The target was tRNA-specific adenosine deaminase from Chlorobiota bacterium.

Target sequence: MTSEHEQYHQYFMTLALEQARIAYDCGEVPIGAIIVHNGDVISSGYNKTEQLQQSSAHAEIEAIESACTYLGTRRLQNTQLYVTLEPCTMCAGAIILARIPTVIYGAKDVKSGAVHSLYTLLHDTRLNHQCTVIDNILAMESQALLSSFFTSLRSGTIKKSSDILKKI

Starting nanobody (VHH), numbered sequentially along the chain: QVQLVESGGGLVQPGGSLRLSCAASGFTFIVYSMYWVRQAPGKGPEWLSHMDHYGKDAKYTDSVKGRFTISRDNAKNTLYLQMNSLKPDDTAVYYCVAESIILYDEIYWGQGTQVTVSS

Predicted structure:
């Protein structure tokens, strides 16, 4: 039973990781997000802060804004947000304002995370909304992608798929 | 530790069939796309088939299209190759290869299984 529940979240987190890979390919910090409504992915987002030169261009913000447009409402009831990295203070605030009931994240962000690391914003009973939070879903894969990006950035190269494997 | 272990090879007559399996462990199977590669005696490696990480998209090289079918079972962490209408030219060592959909250049190879098609 726990295995089936975790496999369900792993499936959707893999989709968020595909968004993170797109960010990687664009030279962005590789963070991705999706929003699920009634079992269907209704929006996605990836980090675009360098591409757009906008400090708020985080994966979660794009996914939330797109989901609101798709559903025609500012309140994302009956949704789940999957994000590859623990939300920061800005994104935690956006999650609360959107009334997202469930947040699933991958790796912890010990430096900026506002869910379990620096703050516990999604559990703060003083606010008018709290979330169910599930952490550590494909966390090692999320962390490996982040580490690979920063390693490649320090060396001056962004890694690419092997050309040999592409010949199929 | 990462392992890819092929099995199901052997000796078969022309026109026969074999089903190869590749058991994966030591990594999260659902974040890897999978390949079958073969190497005939005295020849370079030939990439045969690719299966995406969810098992929805299969691609084949022309020499095996219509005869070979790639599939995967993500619940069992196993990749398969169904080989039908086998020919002597299909004689080779068959390798299972995993490529990360997340990290570039993270590629693992099995040790191979021998397939021999002979009268």
């Amino acid at each position: 039973m726990t295995s089936e529940h975790e496999q369900y979240h792993q499936y959707f987190m893999t989709l968020a990781l595909e968004q993170a890979r797109i960010a990687y390919d664009c030279g962005e910090v590789p963070i991705g997000a999706i929003i699920v409504h009634n079992g269907d992915v209704i929006s996605s987002g990836y980090n675009k802060t360098e591409q757009l030169q906008q400090s708020s261009a985080h994966a979660e913000i794009e996914a939330i804004e797109s989901a609101c447009t798709y559903l025609g409402t500012r309140r994302l009831q009956n949704t789940q947000l999957y994000v590859t990295l623990e939300p920061c203070t800005m994104c935690a605030g956006a999650i609360i304002l959107a009334r997202i009931p469930t947040v699933i994240y991958g790796a912890k962000d010990v430096k900026s995370g506002a869910v379990h690391s620096l703050y516990t914003l999604l559990h703060d009973t003083r606010l008018n909304h709290q979330c169910t939070v599930i952490d550590n879903i494909l966390a090692m894969e999320s962390q490996a992608l982040l580490s690979s990006f920063f390693t490649s950035l320090r060396s001056g190269t962004i890694k690419k798929s092997s050309d040999i494997l592409k010949k199929i | 530790q990462v392992q890819l272990v092929e099995s199901g090879g052997g000796l078969v007559q022309p026109g026969g069939s074999l089903r190869l399996s590749c058991a994966a462990s030591g990594f999260t199977f659902i974040v890897y796309s999978m390949y079958w590669v073969r190497q005939a005696p005295g020849k370079g490696p030939e990439w045969l088939s690719h299966m995406d990480h969810y098992g929805k998209d299969a691609k084949y090289t022309d020499s095996v299209k219509g005869r070979f079918t790639i599939s995967r079972d993500n619940a069992k962490n196993t990749l398969y190759l169904q080989m039908n209408s086998l020919k002597p030219d299909d004689t080779a060592v068959y390798y299972c290869v995993a490529e990360s959909i997340i990290l570039y250049d993270e590629i693992y190879w099995g040790q191979g299984t021998q397939v021999t098609v002979s009268s």

Nothing was measured in the lab: all structures and effects on binding were predicted by a model.

## Mutant 1: V31L/E99P/D105Y

The binder's V31, in CDR1, rested against target E141. In CDR3, E99 lay against target L165, and D105 only grazed target K160, S161 and S162. Against the starting design, this mutant came out behind in predicted binding and was dropped. The model could not place it reliably on the target. Proline may have distorted CDR3, but no single mutation could be blamed.

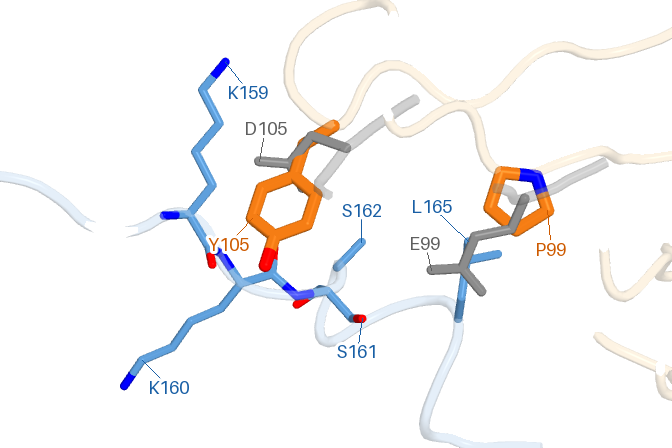
D105Y and E99P, overlaid on the earlier design's pose near target K159 to S162 and L165, with old side chains in gray, new ones in orange and target residues in blue. In every panel, a dashed line is a polar contact in that particular model; a bond that most other predictions lack is treated as absent in the text.

## Mutant 2: Y104D

Y104 in CDR3 hydrogen-bonded to target R21 and D25 and made contact with target Y24, K159, K160 and S161. The mutant was predicted to outperform the starting design and became the current lead.

D104 traded that broad footprint for a salt bridge with target R21. Elsewhere, binder I102 gained contact with target E141, while binder E99 lost target L165 and binder I101 lost its backbone hydrogen bond to R21. With an arginine and two lysines of the target nearby, a negative charge probably suited this site better than an aromatic ring.

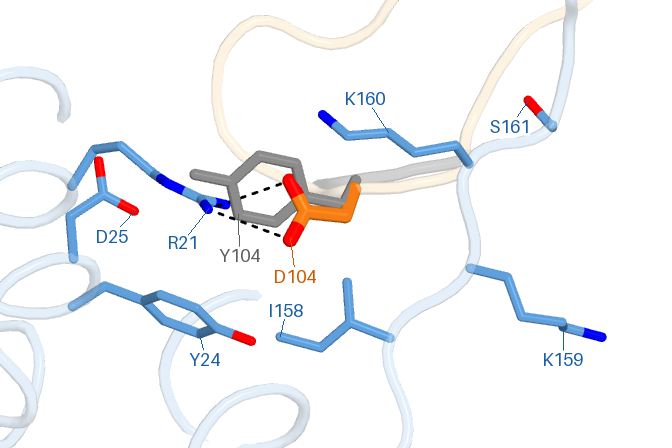
Y104D with target R21, Y24, D25 and I158 to S161.

## Mutant 3: I107T

I107 in CDR3 had touched target S162 and L165 in the starting design but had no consistent partner in the current lead. Modeling suggested that the binder retained about the same affinity upon I107T, and the lead stayed unchanged. T107 found no lasting partner either, so this side chain probably contributed little. A hydrogen bond from binder Y54 to target T14 also disappeared, at no evident cost.

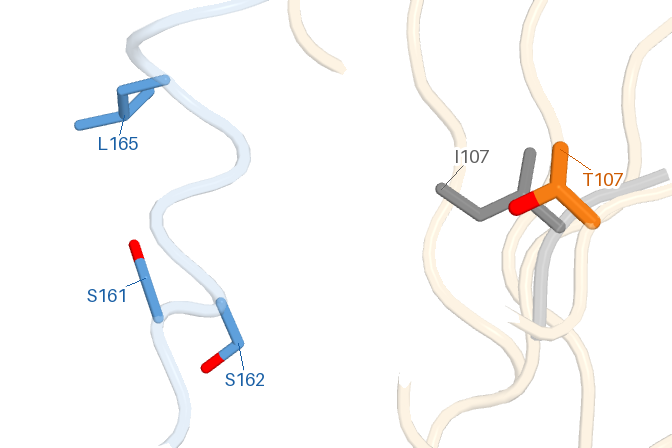
I107T with target S161, S162 and L165.

## Mutant 4: L103G

L103 in CDR3 sat against A144 and L145 on a target helix. After L103G, predicted affinity was far lower, and the mutation was discarded. No dependable binding pose emerged. Glycine removes the side chain and loosens the backbone, so the likely cause was the loss of a hydrophobic anchor, perhaps compounded by a floppier loop.

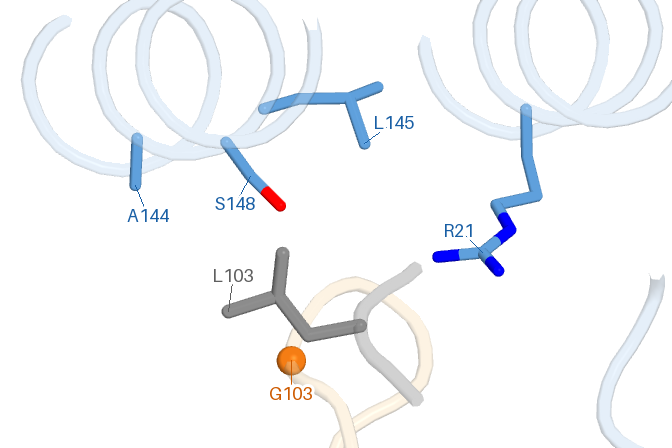
L103G with target R21, A144, L145 and S148.

## Mutant 5: D104R

This mutation reversed the charge of binder D104, the salt-bridge partner of target R21. In the predicted comparison, the advantage went to the current lead, which was kept. The mutant's position on the target was uncertain, but replacing an attractive pair with two neighboring positive charges was a plausible reason for the loss.

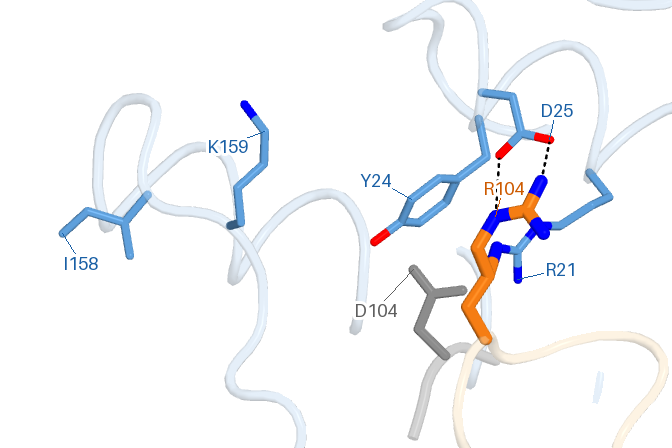
D104R with target R21, Y24, D25, I158 and K159.

## Mutant 6: I30P/Y35A/L103K

In CDR1, I30 touched target T14 and Y35 touched target I168, while L103 in CDR3 covered target A144 and L145. The mutant was predicted to underperform the current lead by a wide margin and was set aside. It yielded no trustworthy complex. A charged lysine would be a poor match for the nonpolar patch under position 103, though the two CDR1 mutations could also have contributed.

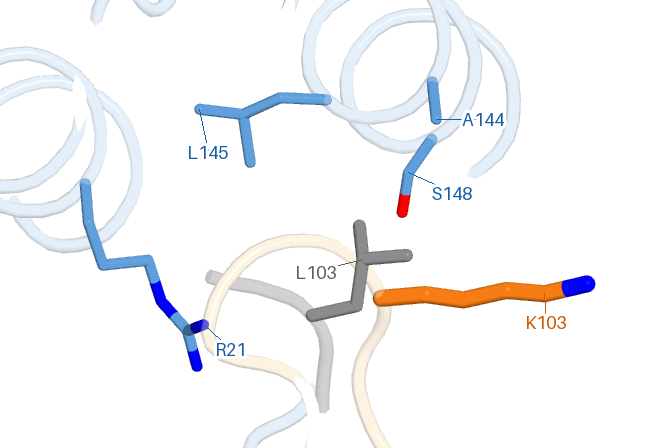
L103K with target R21, A144, L145 and S148.

## Mutant 7: I30T/H53T/L103K

Binder I30 lay against target T14, H53 in CDR2 hydrogen-bonded to target E18, and L103 contacted target A144 and L145. Modeling suggested that the binder lost much of its affinity, so the lead stood. Again the model settled on no clear pose. Sharing L103K with the previous mutant made the lysine a suspect, but both mutants also altered I30, and neither isolated the cause.

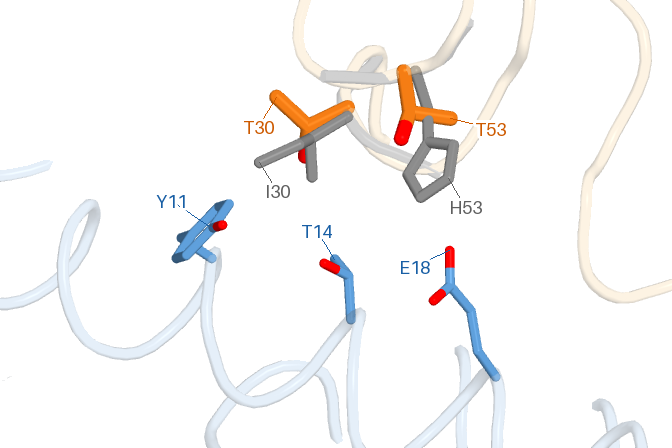
H53T and I30T, overlaid on the earlier design's pose, with target Y11, T14 and E18.

## Mutant 8: L103F

Here the binder's leucine against target A144 and L145 was exchanged for a larger, aromatic side chain. After L103F, computed affinity was lower, and leucine was retained. The mutant could not be docked with confidence, although the loss was smaller than with glycine. Hydrophobicity alone was apparently not enough, and the site seemed to prefer leucine's size and shape.

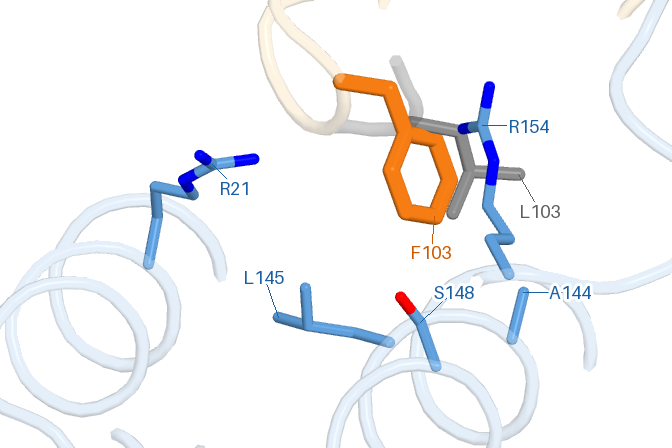
L103F with target R21, A144, L145, S148 and R154.

## Mutant 9: Y54L

Y54 in CDR2 leaned on target Y11 and L15 and hydrogen-bonded to target T14. Against the current lead, the predicted advantage went to the mutant, which took over as lead.

L54 kept the contact with target Y11, and binder I30 now reached Y11 as well. The tyrosine's hydrogen bond was evidently dispensable. A smaller aliphatic side chain may have let CDR1 and CDR2 settle better against this helix, but the contacts did not fully explain the gain.

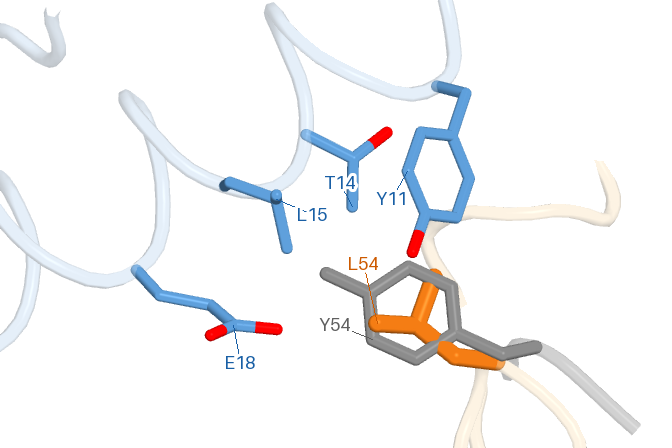
Y54L with target Y11, T14, L15 and E18.

## Mutant 10: K56R/I101M/I102V

K56 in CDR2 had no stable contact with the target. In CDR3, I101 only brushed target T14, E18 and R21, while I102 touched target E141 and hydrogen-bonded to target R21 through its backbone. The mutant was predicted to outperform the current lead, and all three mutations were carried forward.

R56 formed a salt bridge with target E18, and M101 lay along target L17 and E18. V102 kept the isoleucine's interactions and added target L145, while binder L54 picked up target T14. Arginine's reach and the added nonpolar contact were both plausible benefits, but their shares could not be separated.

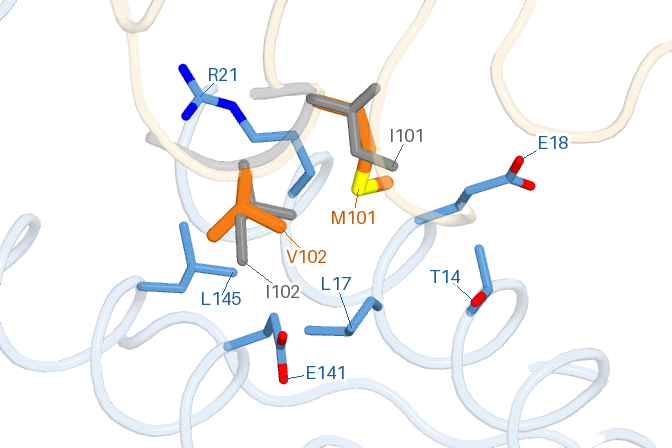
I102V and I101M with target T14, L17, E18, R21, E141 and L145.

## Mutant 11: M101I/V102I/D104R

Binder M101 contacted target L17 and E18, V102 contacted target E141 and L145, and both D104 and the backbone of V102 engaged target R21. Modeling suggested that the binder lost affinity upon these mutations, and none was kept.

I101 made only slight contact with target R21, while I102 met target L17 and L145 and preserved the backbone hydrogen bond. R104 bridged to target D25 and touched target S161, but it also put a positive charge beside R21. Because D104R had been unfavorable alone, that repulsion probably accounted for at least part of the loss.

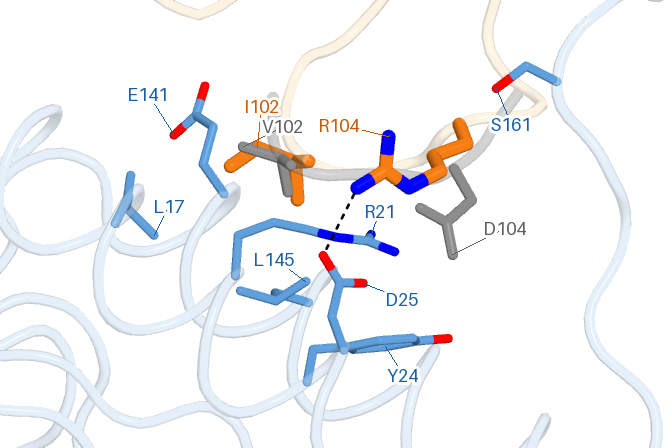
D104R and V102I with target L17, R21, Y24, D25, E141, L145 and S161.

## Mutant 12: I107P

Binder I107, late in CDR3, still had no persistent contact with the target. After I107P, predicted affinity was lower, and the lead was retained. P107 actually gained a contact with target L165, so the contacts did not account for the result. Since threonine had been tolerated here, proline's restricted backbone and missing amide hydrogen were the likelier problem.

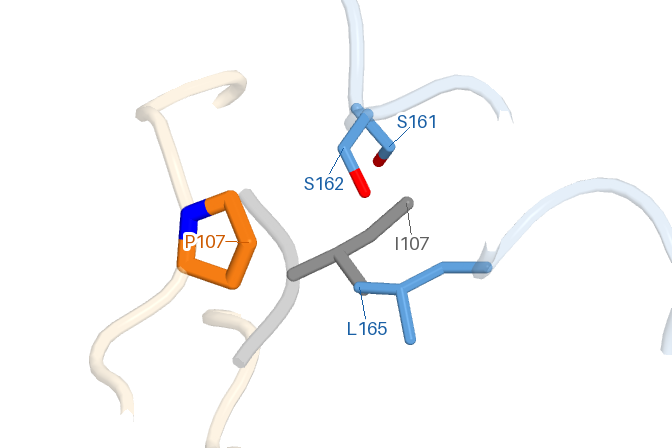
I107P with target S161, S162 and L165.

## Mutant 13: T28N/L54I/R56I

T28 in CDR1 lay against target E141 and hydrogen-bonded to it. In CDR2, L54 spanned target Y11, T14 and L15, and R56 paired with target E18. The predicted comparison strongly favored the current lead, and the mutant was dropped.

N28 kept only the hydrogen bond, I54 lost target T14, and I56 merely skimmed target Y11. New contacts from binder I30 to target Q10 and T14 did not compensate. The missing E18 salt bridge was a likely contributor, although all three positions gave something up.

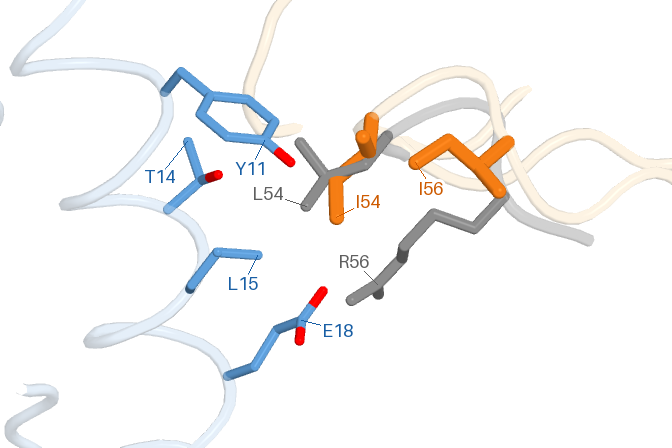
L54I and R56I with target Y11, T14, L15 and E18.

## Mutant 14: I30R/L54G/L103E

Binder I30 touched target Y11, L54 covered target Y11, T14 and L15, and L103 rested on target A144. The mutant was predicted to fall far short of the current lead and was not pursued. No credible pose was found. Replacing three hydrophobic side chains with charges or glycine probably weakened the nonpolar contact on both target helices at once.

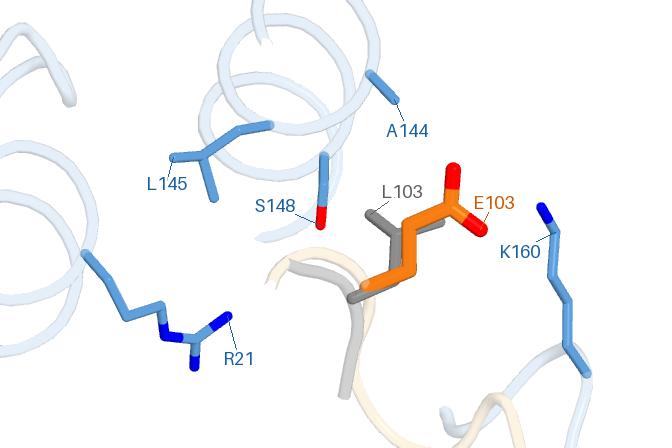
L103E, overlaid on the earlier design's pose, with target R21, A144, L145, S148 and K160.

## Mutant 15: L54I/M101Q/D105V

Binder L54 lay across target Y11, T14 and L15, M101 met target L17 and E18, and D105 was only marginally in touch with target K160. Modeling suggested a large loss of affinity, so the lead was unchanged. The binding mode was unresolved. Isoleucine's branching close to the backbone may have fitted position 54 poorly, as it also appeared in mutant 13, but it was never tested alone.

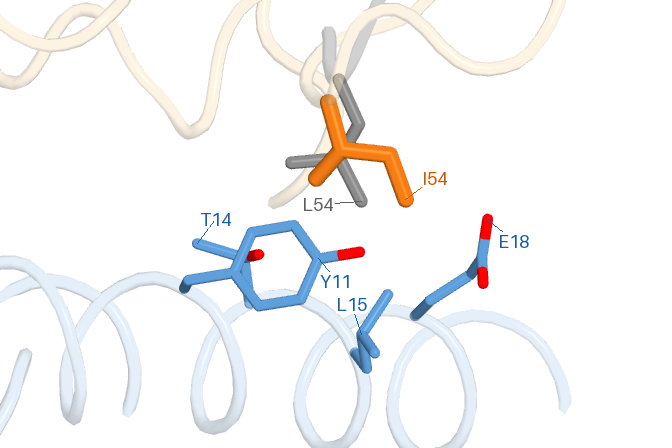
L54I with target Y11, T14, L15 and E18.

## Mutant 16: H53P/M101I/V102L

H53 in CDR2 lay against target E18 and hydrogen-bonded to it. In CDR3, M101 touched target L17 and E18, and V102 touched target E141 and L145, with its backbone bonded to target R21. After these mutations, predicted affinity was higher, and the mutant became the lead.

P53 and I101 made only glancing contacts, but L102 reached target L17, E141 and L145 together and kept the backbone hydrogen bond. Binder I30 gained target Q10 and L138, while binder D52 came close to the like-charged target E18. Leucine may have filled the space between the helices better, and proline may have stiffened CDR2, though neither effect was isolated.

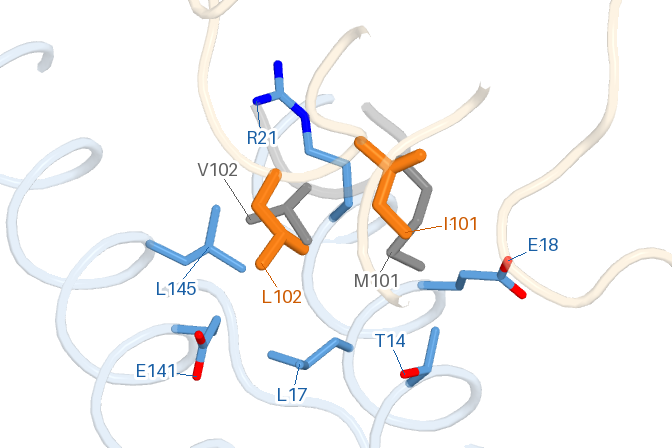
V102L and M101I with target T14, L17, E18, R21, E141 and L145.

## The resulting design

Mutant 16 was the best design overall, with a confidently modeled interface and far better predicted binding than the start. It carried H53P/Y54L/K56R/I102L/Y104D, with position 101 back to isoleucine.

Final sequence: QVQLVESGGGLVQPGGSLRLSCAASGFTFIVYSMYWVRQAPGKGPEWLSHMDPLGRDAKYTDSVKGRFTISRDNAKNTLYLQMNSLKPDDTAVYYCVAESILLDDEIYWGQGTQVTVSS

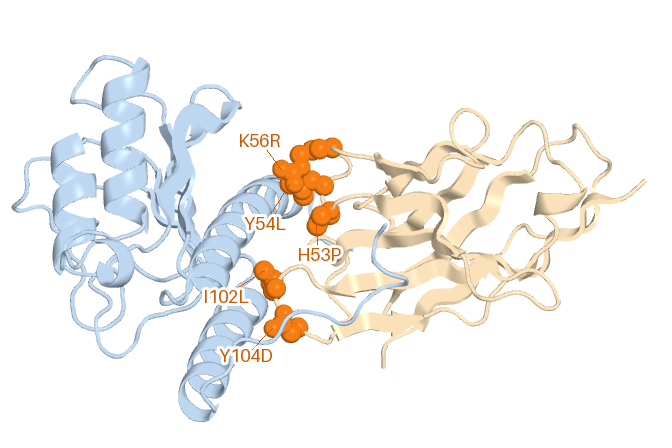
The whole final complex, with the target in pale blue, the binder in pale orange and side chains that differ from the start as orange spheres.

## What this target wants

The predictions favored hydrophobic contact with two target helices, flanked by complementary charges. Binder position 103 preferred leucine against target A144 and L145. Position 102 accommodated aliphatic side chains, with leucine reaching target L17, E141 and L145 and the backbone bonding to target R21. Position 54 did best with leucine against target Y11, T14 and L15. Aspartate at 104, facing target R21, had the clearest support among the charged residues, while arginine at 56, facing target E18, was supported only in combination with other mutations.

Around this core, binder T28 and V31 met target E141, and I30 met target Q10 and L138. Binder Y35, W47 and I107 covered target I164, L165 and I168, although 107 had tolerated threonine in an earlier lead. The hydrogen bonds from binder H53 and Y54 appeared expendable.

The predictions argued against glycine or phenylalanine at 103, arginine at 104 and proline at 107. Charged residues at 103 and isoleucine or glycine at 54 also looked unfavorable, but were seen only alongside other mutations. The closeness of binder D52 to target E18 remained an untested possible source of repulsion.